The target was a DUF4251 domain-containing protein from an unclassified Pedobacter, and the starting design was an 80-residue helical minibinder.

Target sequence: MKKLLILSVLIFSSYFAFAQSGNTKMMEMLKKMQNNNGKIMLVIEGKTFSEKSSFFQTPKGKFVLSTNMATATNTFAIVLPKKESGNYPFSTDKKEATTFVTRSGMYEVKSGTIRLINSGGKISGTFTGKAQKFIGKSGNQKPQGDLIPFSGSFSGLTE

Starting design: SEFFDFLKKRLNSIVDKLPEDEREKAKKRVRKLLKDIQEKKYSPKEAFKRIKKFLDSLPDDKDADKAAFSFKILLNFFDD

Folding the sequences together gives this model.
Amino acid sequence: MKKLLILSVLIFSSYFAFAQSGNTKMMEMLKKMQNNNGKIMLVIEGKTFSEKSSFFQTPKGKFVLSTNMATATNTFAIVLPKKESGNYPFSTDKKEATTFVTRSGMYEVKSGTIRLINSGGKISGTFTGKAQKFIGKSGNQKPQGDLIPFSGSFSGLTE
Amino acid sequence: SEFFDFLKKRLNSIVDKLPEDEREKAKKRVRKLLKDIQEKKYSPKEAFKRIKKFLDSLPDDKDADKAAFSFKILLNFFDD
């Protein structure tokens, strides 16, 4: 009798997690983000920031190339509309805008281009653009100075 | 759940970057936030909204602000 009650509680707990339909896609994304087999490099303000990186798809079907957002010192994510080779603008959508969070500060990308190379599921490429340094929280960003150039590269990523 | 453990770990890591005299108050707020999300069965969208609001309400701190910004960027990929 007690073993059946404990099993029933465990089944209900699992069923509750299953009933949260978004959790499966979120956990798949988190699993992919832990597959840090790529490299990404950023050059901004004469400084170079290199991190292990991953390539993954969001629940909404967008593509992201990022540093390890959980453990890396320098964190950023670049949103792409497609995974195919091509040139793409940096997103200007507030939810998808690229912010470089680095040891030297935070920078919001204002313009630029990503050159993506996808060769049989192997992802590499380069990017360039202009960003603005800022301080504060996302709800109250305080710009610090003029637009500055940045560049970078990525390689060794897989779909 | 593994996802709640992920949220808890990230929120505590951010709070740990605050000045020492503000950490325990912020940790109590993290525990209450996570308890509310779980007990009130908030949708992922509502949970992330409340987490983002909590992050914006933290005391100013250079390192905590960077960590909070990074986590907020990550949450936007889950959010619709």

All structures and effects described here came from computation, not from experiments.

The binder rested mainly on its fourth helix. At one end of the interface, binder F3, F6, P44, F48, L74 and F78 gathered around a methionine-rich target helix bearing M26, M27, M29, L30 and M33. Binder F77 reached from that helix to target strand residues V64, A77 and V79. At the other end, binder K66 and F69 lay on a patch around target M106, while binder D60 and D65 formed salt bridges with target K137 in a nearby loop. In between, binder S70 hydrogen-bonded to target T75. The starting design served as the first lead.

## Candidate 1: F3L + R10M + S70I

F3L + R10M + S70I was predicted to diminish binding sharply. The pose shifted: binder position 3 left target M26 and M27, and position 10 lost its hydrogen bond to the backbone of target M69. Isoleucine, lacking serine's hydroxyl, could not hydrogen-bond to target T75 and only grazed it. The starting design remained the current lead.

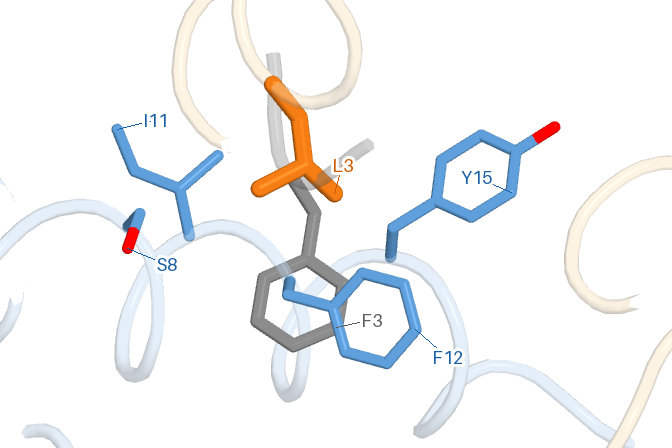
F3L near target S8, I11, F12 and Y15, with the old binder laid onto the new pose; in close-ups the old side chain is gray, the new one orange and target residues blue. Dashes in these pictures mark polar contacts in a single prediction; only those that persist from model to model count as bonds in the text.

## Candidate 2: F3L + R10M + F77L

With F3L + R10M + F77L, predicted affinity was essentially unchanged, and the lead stood. Binder L3 contacted target N23 and M27, and M10 rested on target A70. Binder L77 kept target M29 and V64, trading A77 and V79 for A97. Since the first two edits were tolerated here, S70I became the likeliest cause of the previous loss.

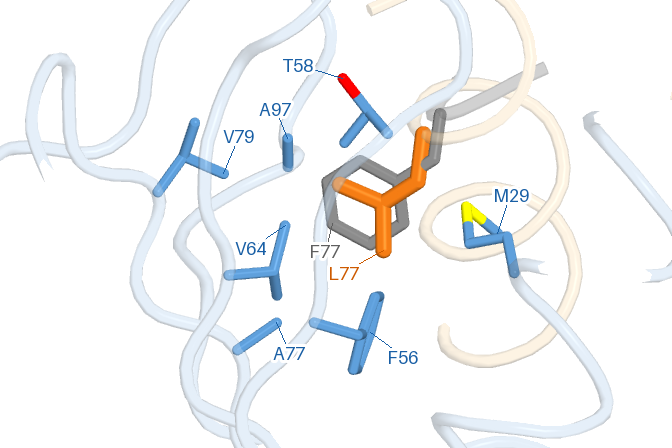
F77L among target M29, F56, T58, V64, A77, V79 and A97.

## Candidate 3: R10Y + L74V

R10Y + L74V was predicted to bind about as well as the current lead and was not kept. In a shifted pose, binder Y10 had no lasting target contact, and the shorter V74 reached target M69 but no longer M33. The arginine's hydrogen bond again appeared dispensable.

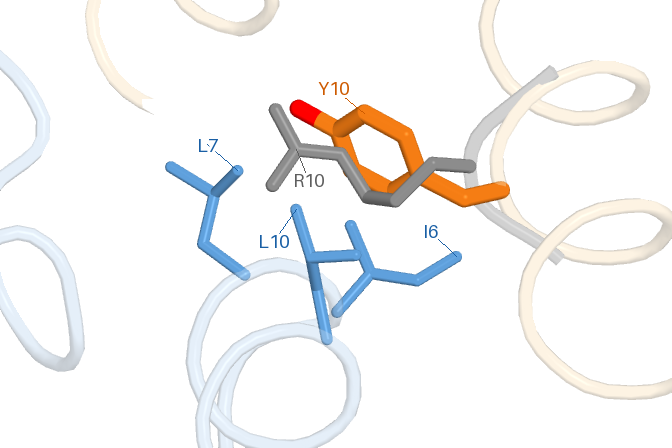
R10Y near target I6, L7 and L10, with the old binder laid onto the new pose.

## Candidate 4: F3Y + F69L

Predicted affinity decreased with F3Y + F69L, which was dropped. Binder Y3 held target M26 but lost M27. Binder L69 kept target M106 and F134 and added V101, but gave up T99, K137, S138 and Q141. Leucine may have been too short to span this patch, though the added hydroxyl at position 3 could also have contributed.

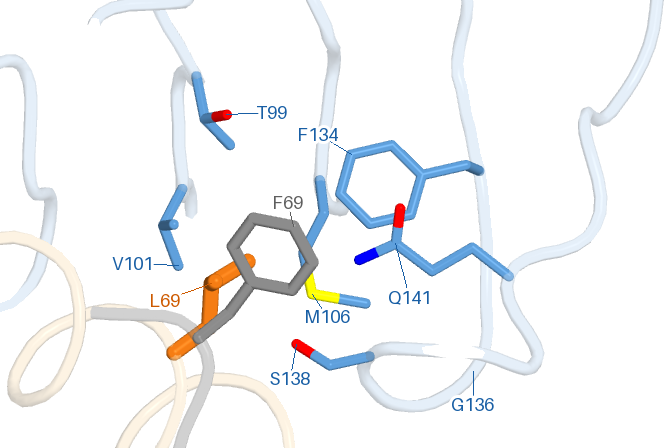
F69L with target T99, V101, M106, F134, G136, S138 and Q141.

## Candidate 5: R10N + F78Y

R10N + F78Y left predicted binding about level, so the lead was retained. Binder N10 merely brushed target A70. Binder Y78 stayed on target M26 and exchanged M29 and L30 for P59, while binder L74 picked up target L30, perhaps compensating.

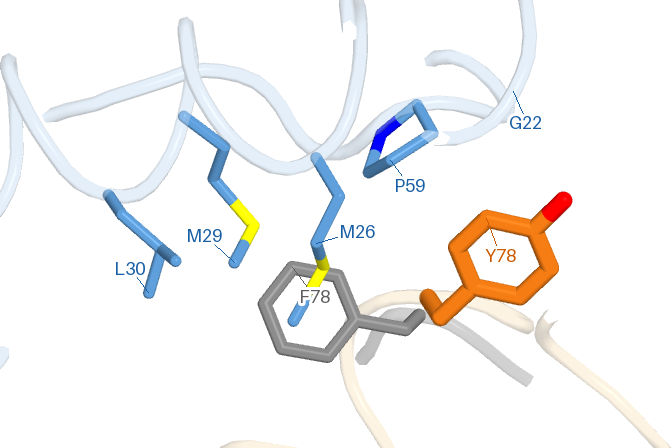
F78Y with target G22, M26, M29, L30 and P59.

## Candidate 6: F6Y + D80L

F6Y + D80L was predicted to improve binding and became the current lead. Binder Y6 preserved the ring's contact with target L30 and added packing on target A70, plus a hydrogen bond to its backbone. At the binder's C-terminus, D80 had lain against target K60, whereas the nonpolar L80 met target M26. Binder D79 also gained a hydrogen bond to target T58. Either edit could have supplied the gain.

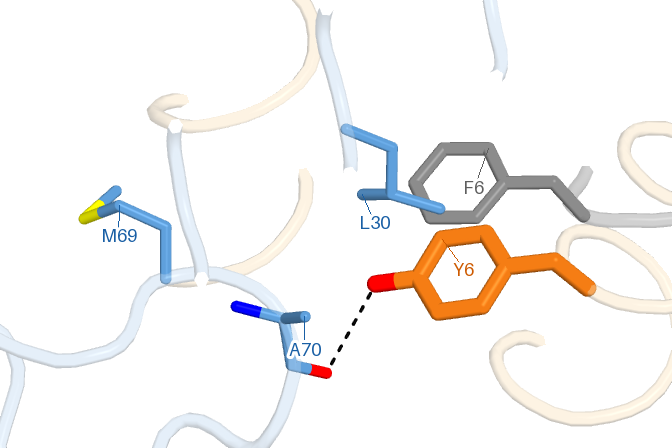
F6Y beside target L30, M69 and A70.

## Candidate 7: D65N + F69M + S70T

D65N + F69M + S70T was predicted to boost binding further, and all three edits were carried forward in the new lead. Binder N65 replaced the salt bridge to target K137 with packing on G136 and K137 and a hydrogen bond to the G136 backbone. The long, flexible binder M69 covered target T99, V101, M106, F134 and S138, including positions that leucine had missed. Binder T70 kept the hydrogen bond to target T75 and, with an extra methyl group, also touched target M69. Binder Y6 lost its contacts with target A70. The benefit could not be assigned to any single edit.

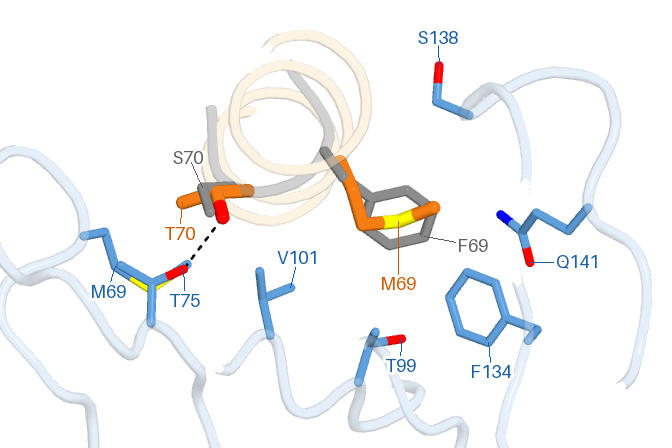
F69M and S70T with target M69, T75, T99, V101, F134, S138 and Q141.

## Candidate 8: F3S + T70L

F3S + T70L was predicted to bind much worse than the current lead and was discarded. The pose moved, and binder S3 offered only a hydrogen bond to target N23 where phenylalanine had covered M26, M27 and L30. Binder L70 still touched target T75 but lost both the hydrogen bond and target M69. Together with S70I, this suggested that position 70 suited a small hydroxyl-bearing residue, although the missing ring at position 3 may also have mattered.

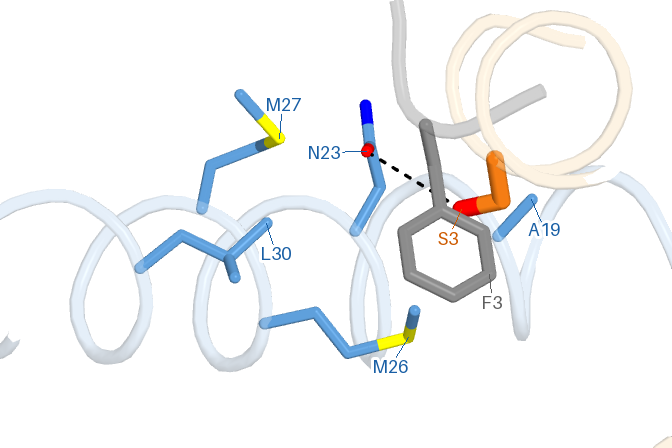
F3S with target A19, N23, M26, M27 and L30.

## Candidate 9: L58I + D60T + L74I

L58I + D60T + L74I was predicted to impair binding, leaving the lead in place. Binder I74 contacted target M33 and M69 just as leucine had. In the binder's loop, however, position 58 lost its backbone hydrogen bond to target K137, and T60 traded packing on K137 for a backbone hydrogen bond to target S138. Binder D56, N65 and M69 also lost contacts with that target loop. The two β-branched loop residues may have disturbed the local backbone.

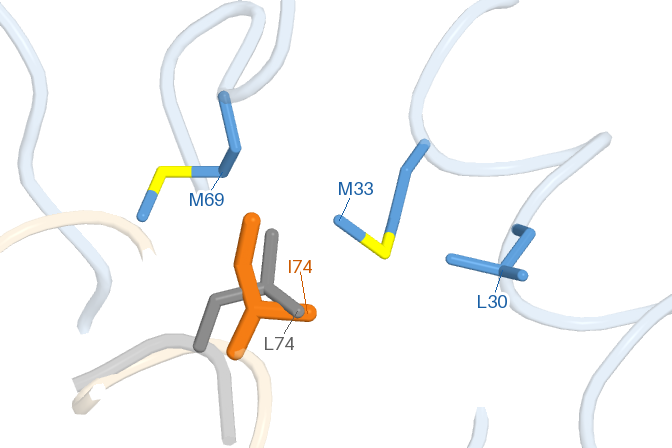
L74I beside target L30, M33 and M69.

## Candidate 10: S13K + K52Q

For S13K + K52Q, predicted affinity fell, and the edits were set aside. Neither binder position had been in regular contact with the target, and only Q52 gained a contact, a hydrogen bond to target S138. Yet the pose shifted, with binder E2 losing target M27 and binder F3 losing M26 and M27. The local contacts did not explain that movement.

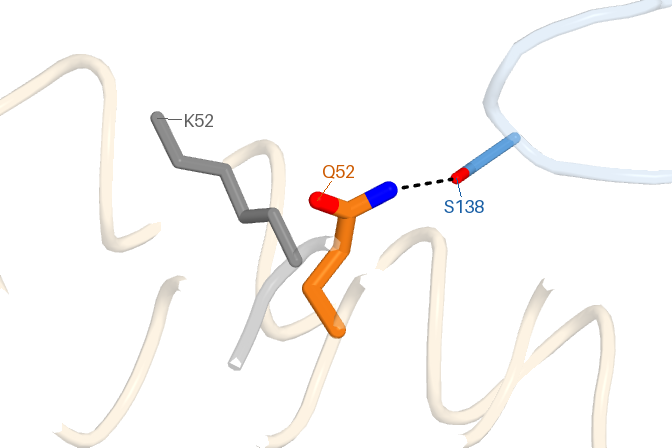
K52Q beside target S138.

## Candidate 11: L34F + F78L

L34F + F78L made no clear difference to predicted binding and was not adopted. Binder position 34 stayed out of the interface. Binder L78 covered target M26, M29 and L30 as phenylalanine had, suggesting that these flexible, nonpolar side chains did not require an aromatic partner there.

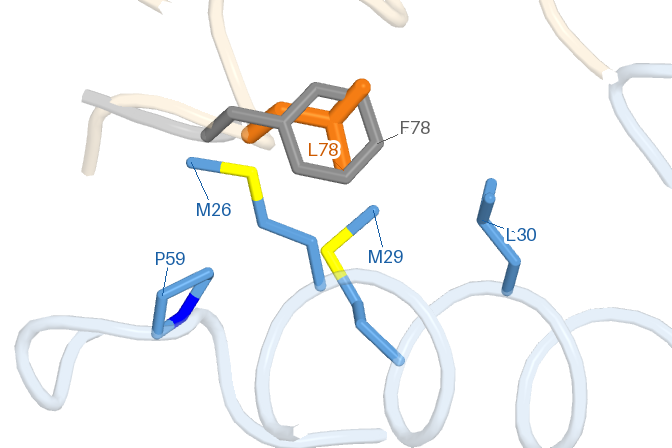
F78L against target M26, M29, L30 and P59.

## Candidate 12: S1N + I73T + F78L

S1N + I73T + F78L was predicted to bind on a par with the current lead, which stayed. Binder position 1 only skimmed target N23 before and after. Binder T73 retained isoleucine's contact with target M69, and L78 again matched phenylalanine's contacts. Binder K45 came near the like-charged target K95 without an evident overall cost.

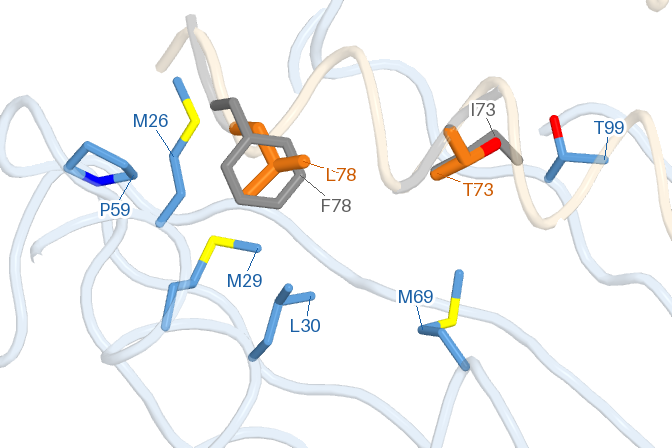
F78L and I73T with target M26, M29, L30, P59, M69 and T99.

## Candidate 13: F3L + F77A + L80F

F3L + F77A + L80F was predicted to diminish binding and was rejected. Binder F77 had contacted target M29, F56, V64, M69 and A77, while alanine scarcely reached its neighbours. In the current lead, binder L80 lay against target T58, K62, V79 and E96. In the shifted pose, F80 instead met target G22, M26 and P59, and binder D79 lost its salt bridge to target K60. Binder L3 still covered target M26 and M27, so the emptied space at 77 or the bulk at 80 seemed more likely responsible.

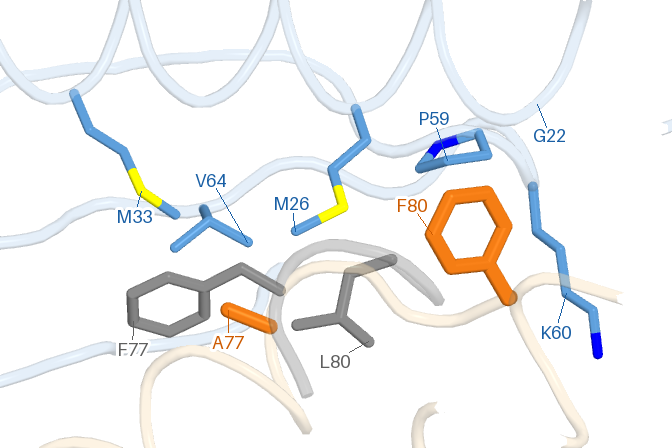
L80F and F77A with target G22, M26, M33, P59, K60 and V64, the old binder laid onto the new pose.

## Candidate 14: I73T + F78L

Predicted affinity held steady with I73T + F78L, and the lead did not change. Binder T73 remained on target M69, and L78 on target M26, M29 and L30. This was candidate 12 without S1N, so that edit had apparently contributed little.

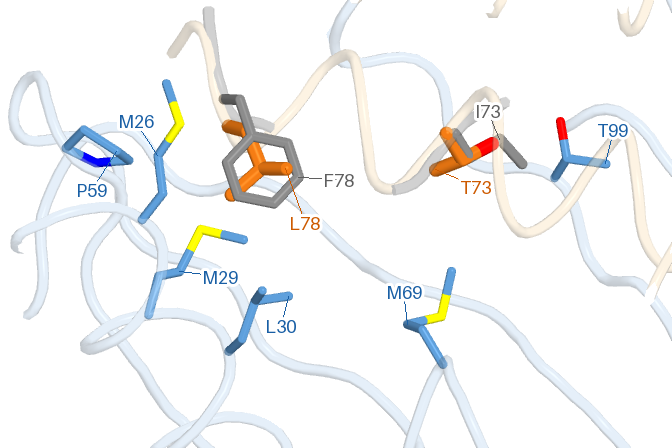
F78L and I73T among target M26, M29, L30, P59, M69 and T99.

## Candidate 15: F3L + F78L

F3L + F78L was predicted to be roughly neutral for binding and was not carried forward. Binder L3 kept target M27, lost M26 and L30, and gained N23, while binder L78 preserved the contacts of F78. Both rings could evidently give way to leucine, which remained sizeable and nonpolar.

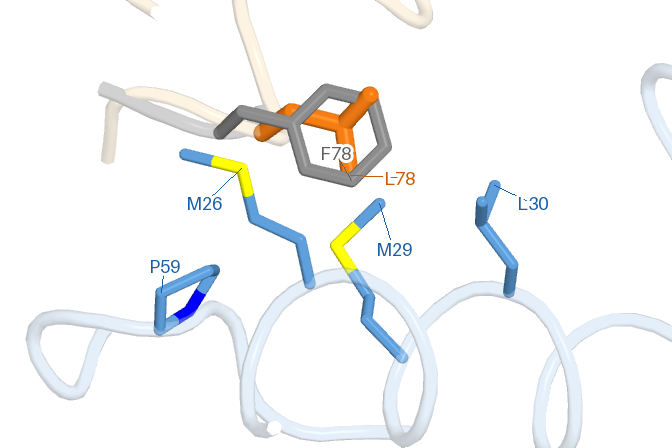
F78L with target M26, M29, L30 and P59.

## Candidate 16: E2F + L58A

E2F + L58A was predicted to bind worse, so the current lead remained. Binder F2 gave up target M27 for a glancing contact with target I11, and neighbouring binder F3 also lost M27. Binder A58 no longer made the backbone hydrogen bond to target K137. As with L58I, this hinted that the leucine helped position its own backbone, though neither substitution was tested alone.

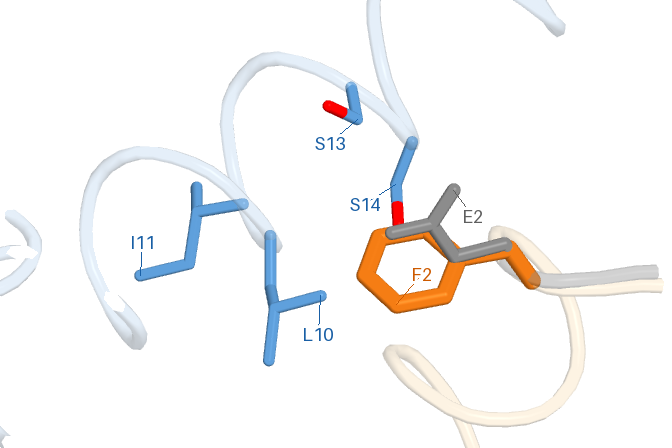
E2F near target L10, I11, S13 and S14, with the old binder laid onto the new pose.

## Candidate 17: L55F + I73V + L74Q

L55F + I73V + L74Q left predicted affinity much as it was, and the lead was kept. Binder F55, like leucine, stayed at the fringe near target S138. Binder V73 held target M69, and Q74 held target M33 and M69. Glutamine's methylene groups may have supplied enough nonpolar surface to stand in for leucine.

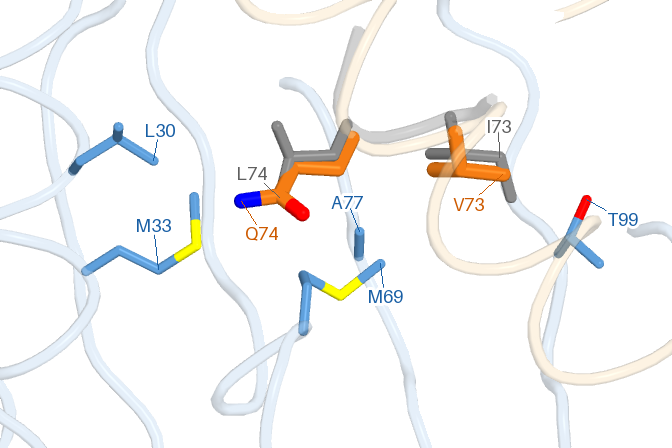
L74Q and I73V with target L30, M33, M69, A77 and T99.

## Candidate 18: I73N + D79S + L80D

I73N + D79S + L80D was predicted to impair binding and was not kept. Binder S79 could not maintain aspartate's salt bridges to target K60 and K95. Binder D80 only grazed those lysines and lost leucine's packing on target T58, K62, V79 and E96, so moving the negative charge one position along did not restore the pairing. Binder N73 left target M69 for A97 and a hydrogen bond to the T99 backbone. Any of these changes could have contributed.

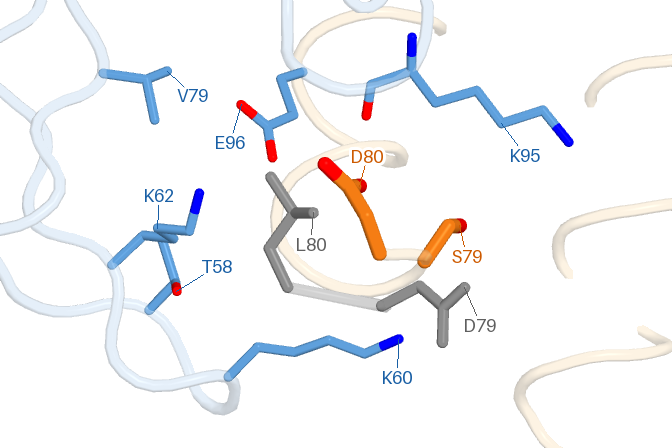
L80D and D79S with target T58, K60, K62, V79, K95 and E96.

## Candidate 19: L55N + A68T

Predicted affinity decreased steeply with L55N + A68T, and the lead stood. Both binder positions lost only faint contacts with target S138, too little to explain the drop. Farther away, binder F3 lost target M26, M27 and L30. A polar residue at 55 or a β-branched one at 68 may have unsettled the binder's own helix packing, but the contacts could not establish this.

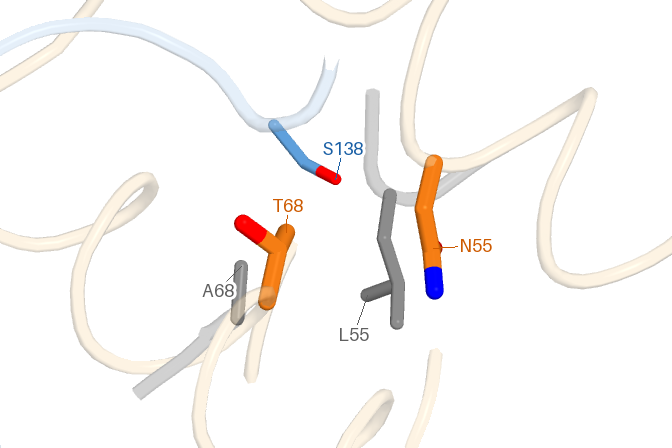
L55N and A68T near target S138.

## The resulting design

Candidate 7 was the best design overall. It carried F6Y + D65N + F69M + S70T + D80L, had a confidently modelled interface, and was predicted to bind better than the starting design.

Final sequence: SEFFDYLKKRLNSIVDKLPEDEREKAKKRVRKLLKDIQEKKYSPKEAFKRIKKFLDSLPDDKDANKAAMTFKILLNFFDL

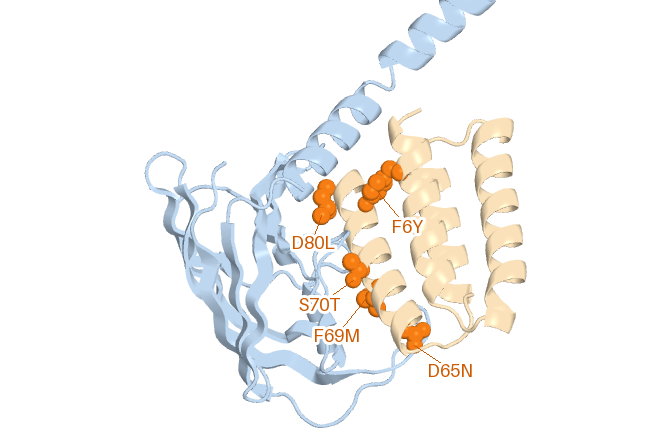
The whole final complex, with the target pale blue, the binder pale orange and side chains that differ from the start shown as orange spheres.

## What the predictions favored

Since edits always came in groups, the preferences at single positions were inferences. Against the target's methionine-rich helix and adjoining strands, the predictions favored sizeable nonpolar side chains at binder positions 3, 77 and 78, where phenylalanine or leucine served, and the lead carried tyrosine at 6 against target L30. In the middle of the site they favored serine or threonine at binder 70, hydrogen-bonded to target T75.

Toward target M106, F134 and the K137 loop, the preferred combination included a long, flexible methionine at binder 69 and asparagine at 65, with leucine retained at 58. At the binder's C-terminus, it paired aspartate at 79, facing target K60 and K95, with leucine at 80. Binder positions 10, 73 and 74 accepted several substitutions.

The predictions argued against bulky aliphatic residues at binder 70, very small residues at 3 or 77, and loss of the charge at 79 together with the leucine at 80. They also favored leaving the binder loop at 58 to 60 intact and treating positions with little target contact cautiously, since the edit pairs at 13 and 52 and at 55 and 68 both lowered predicted affinity.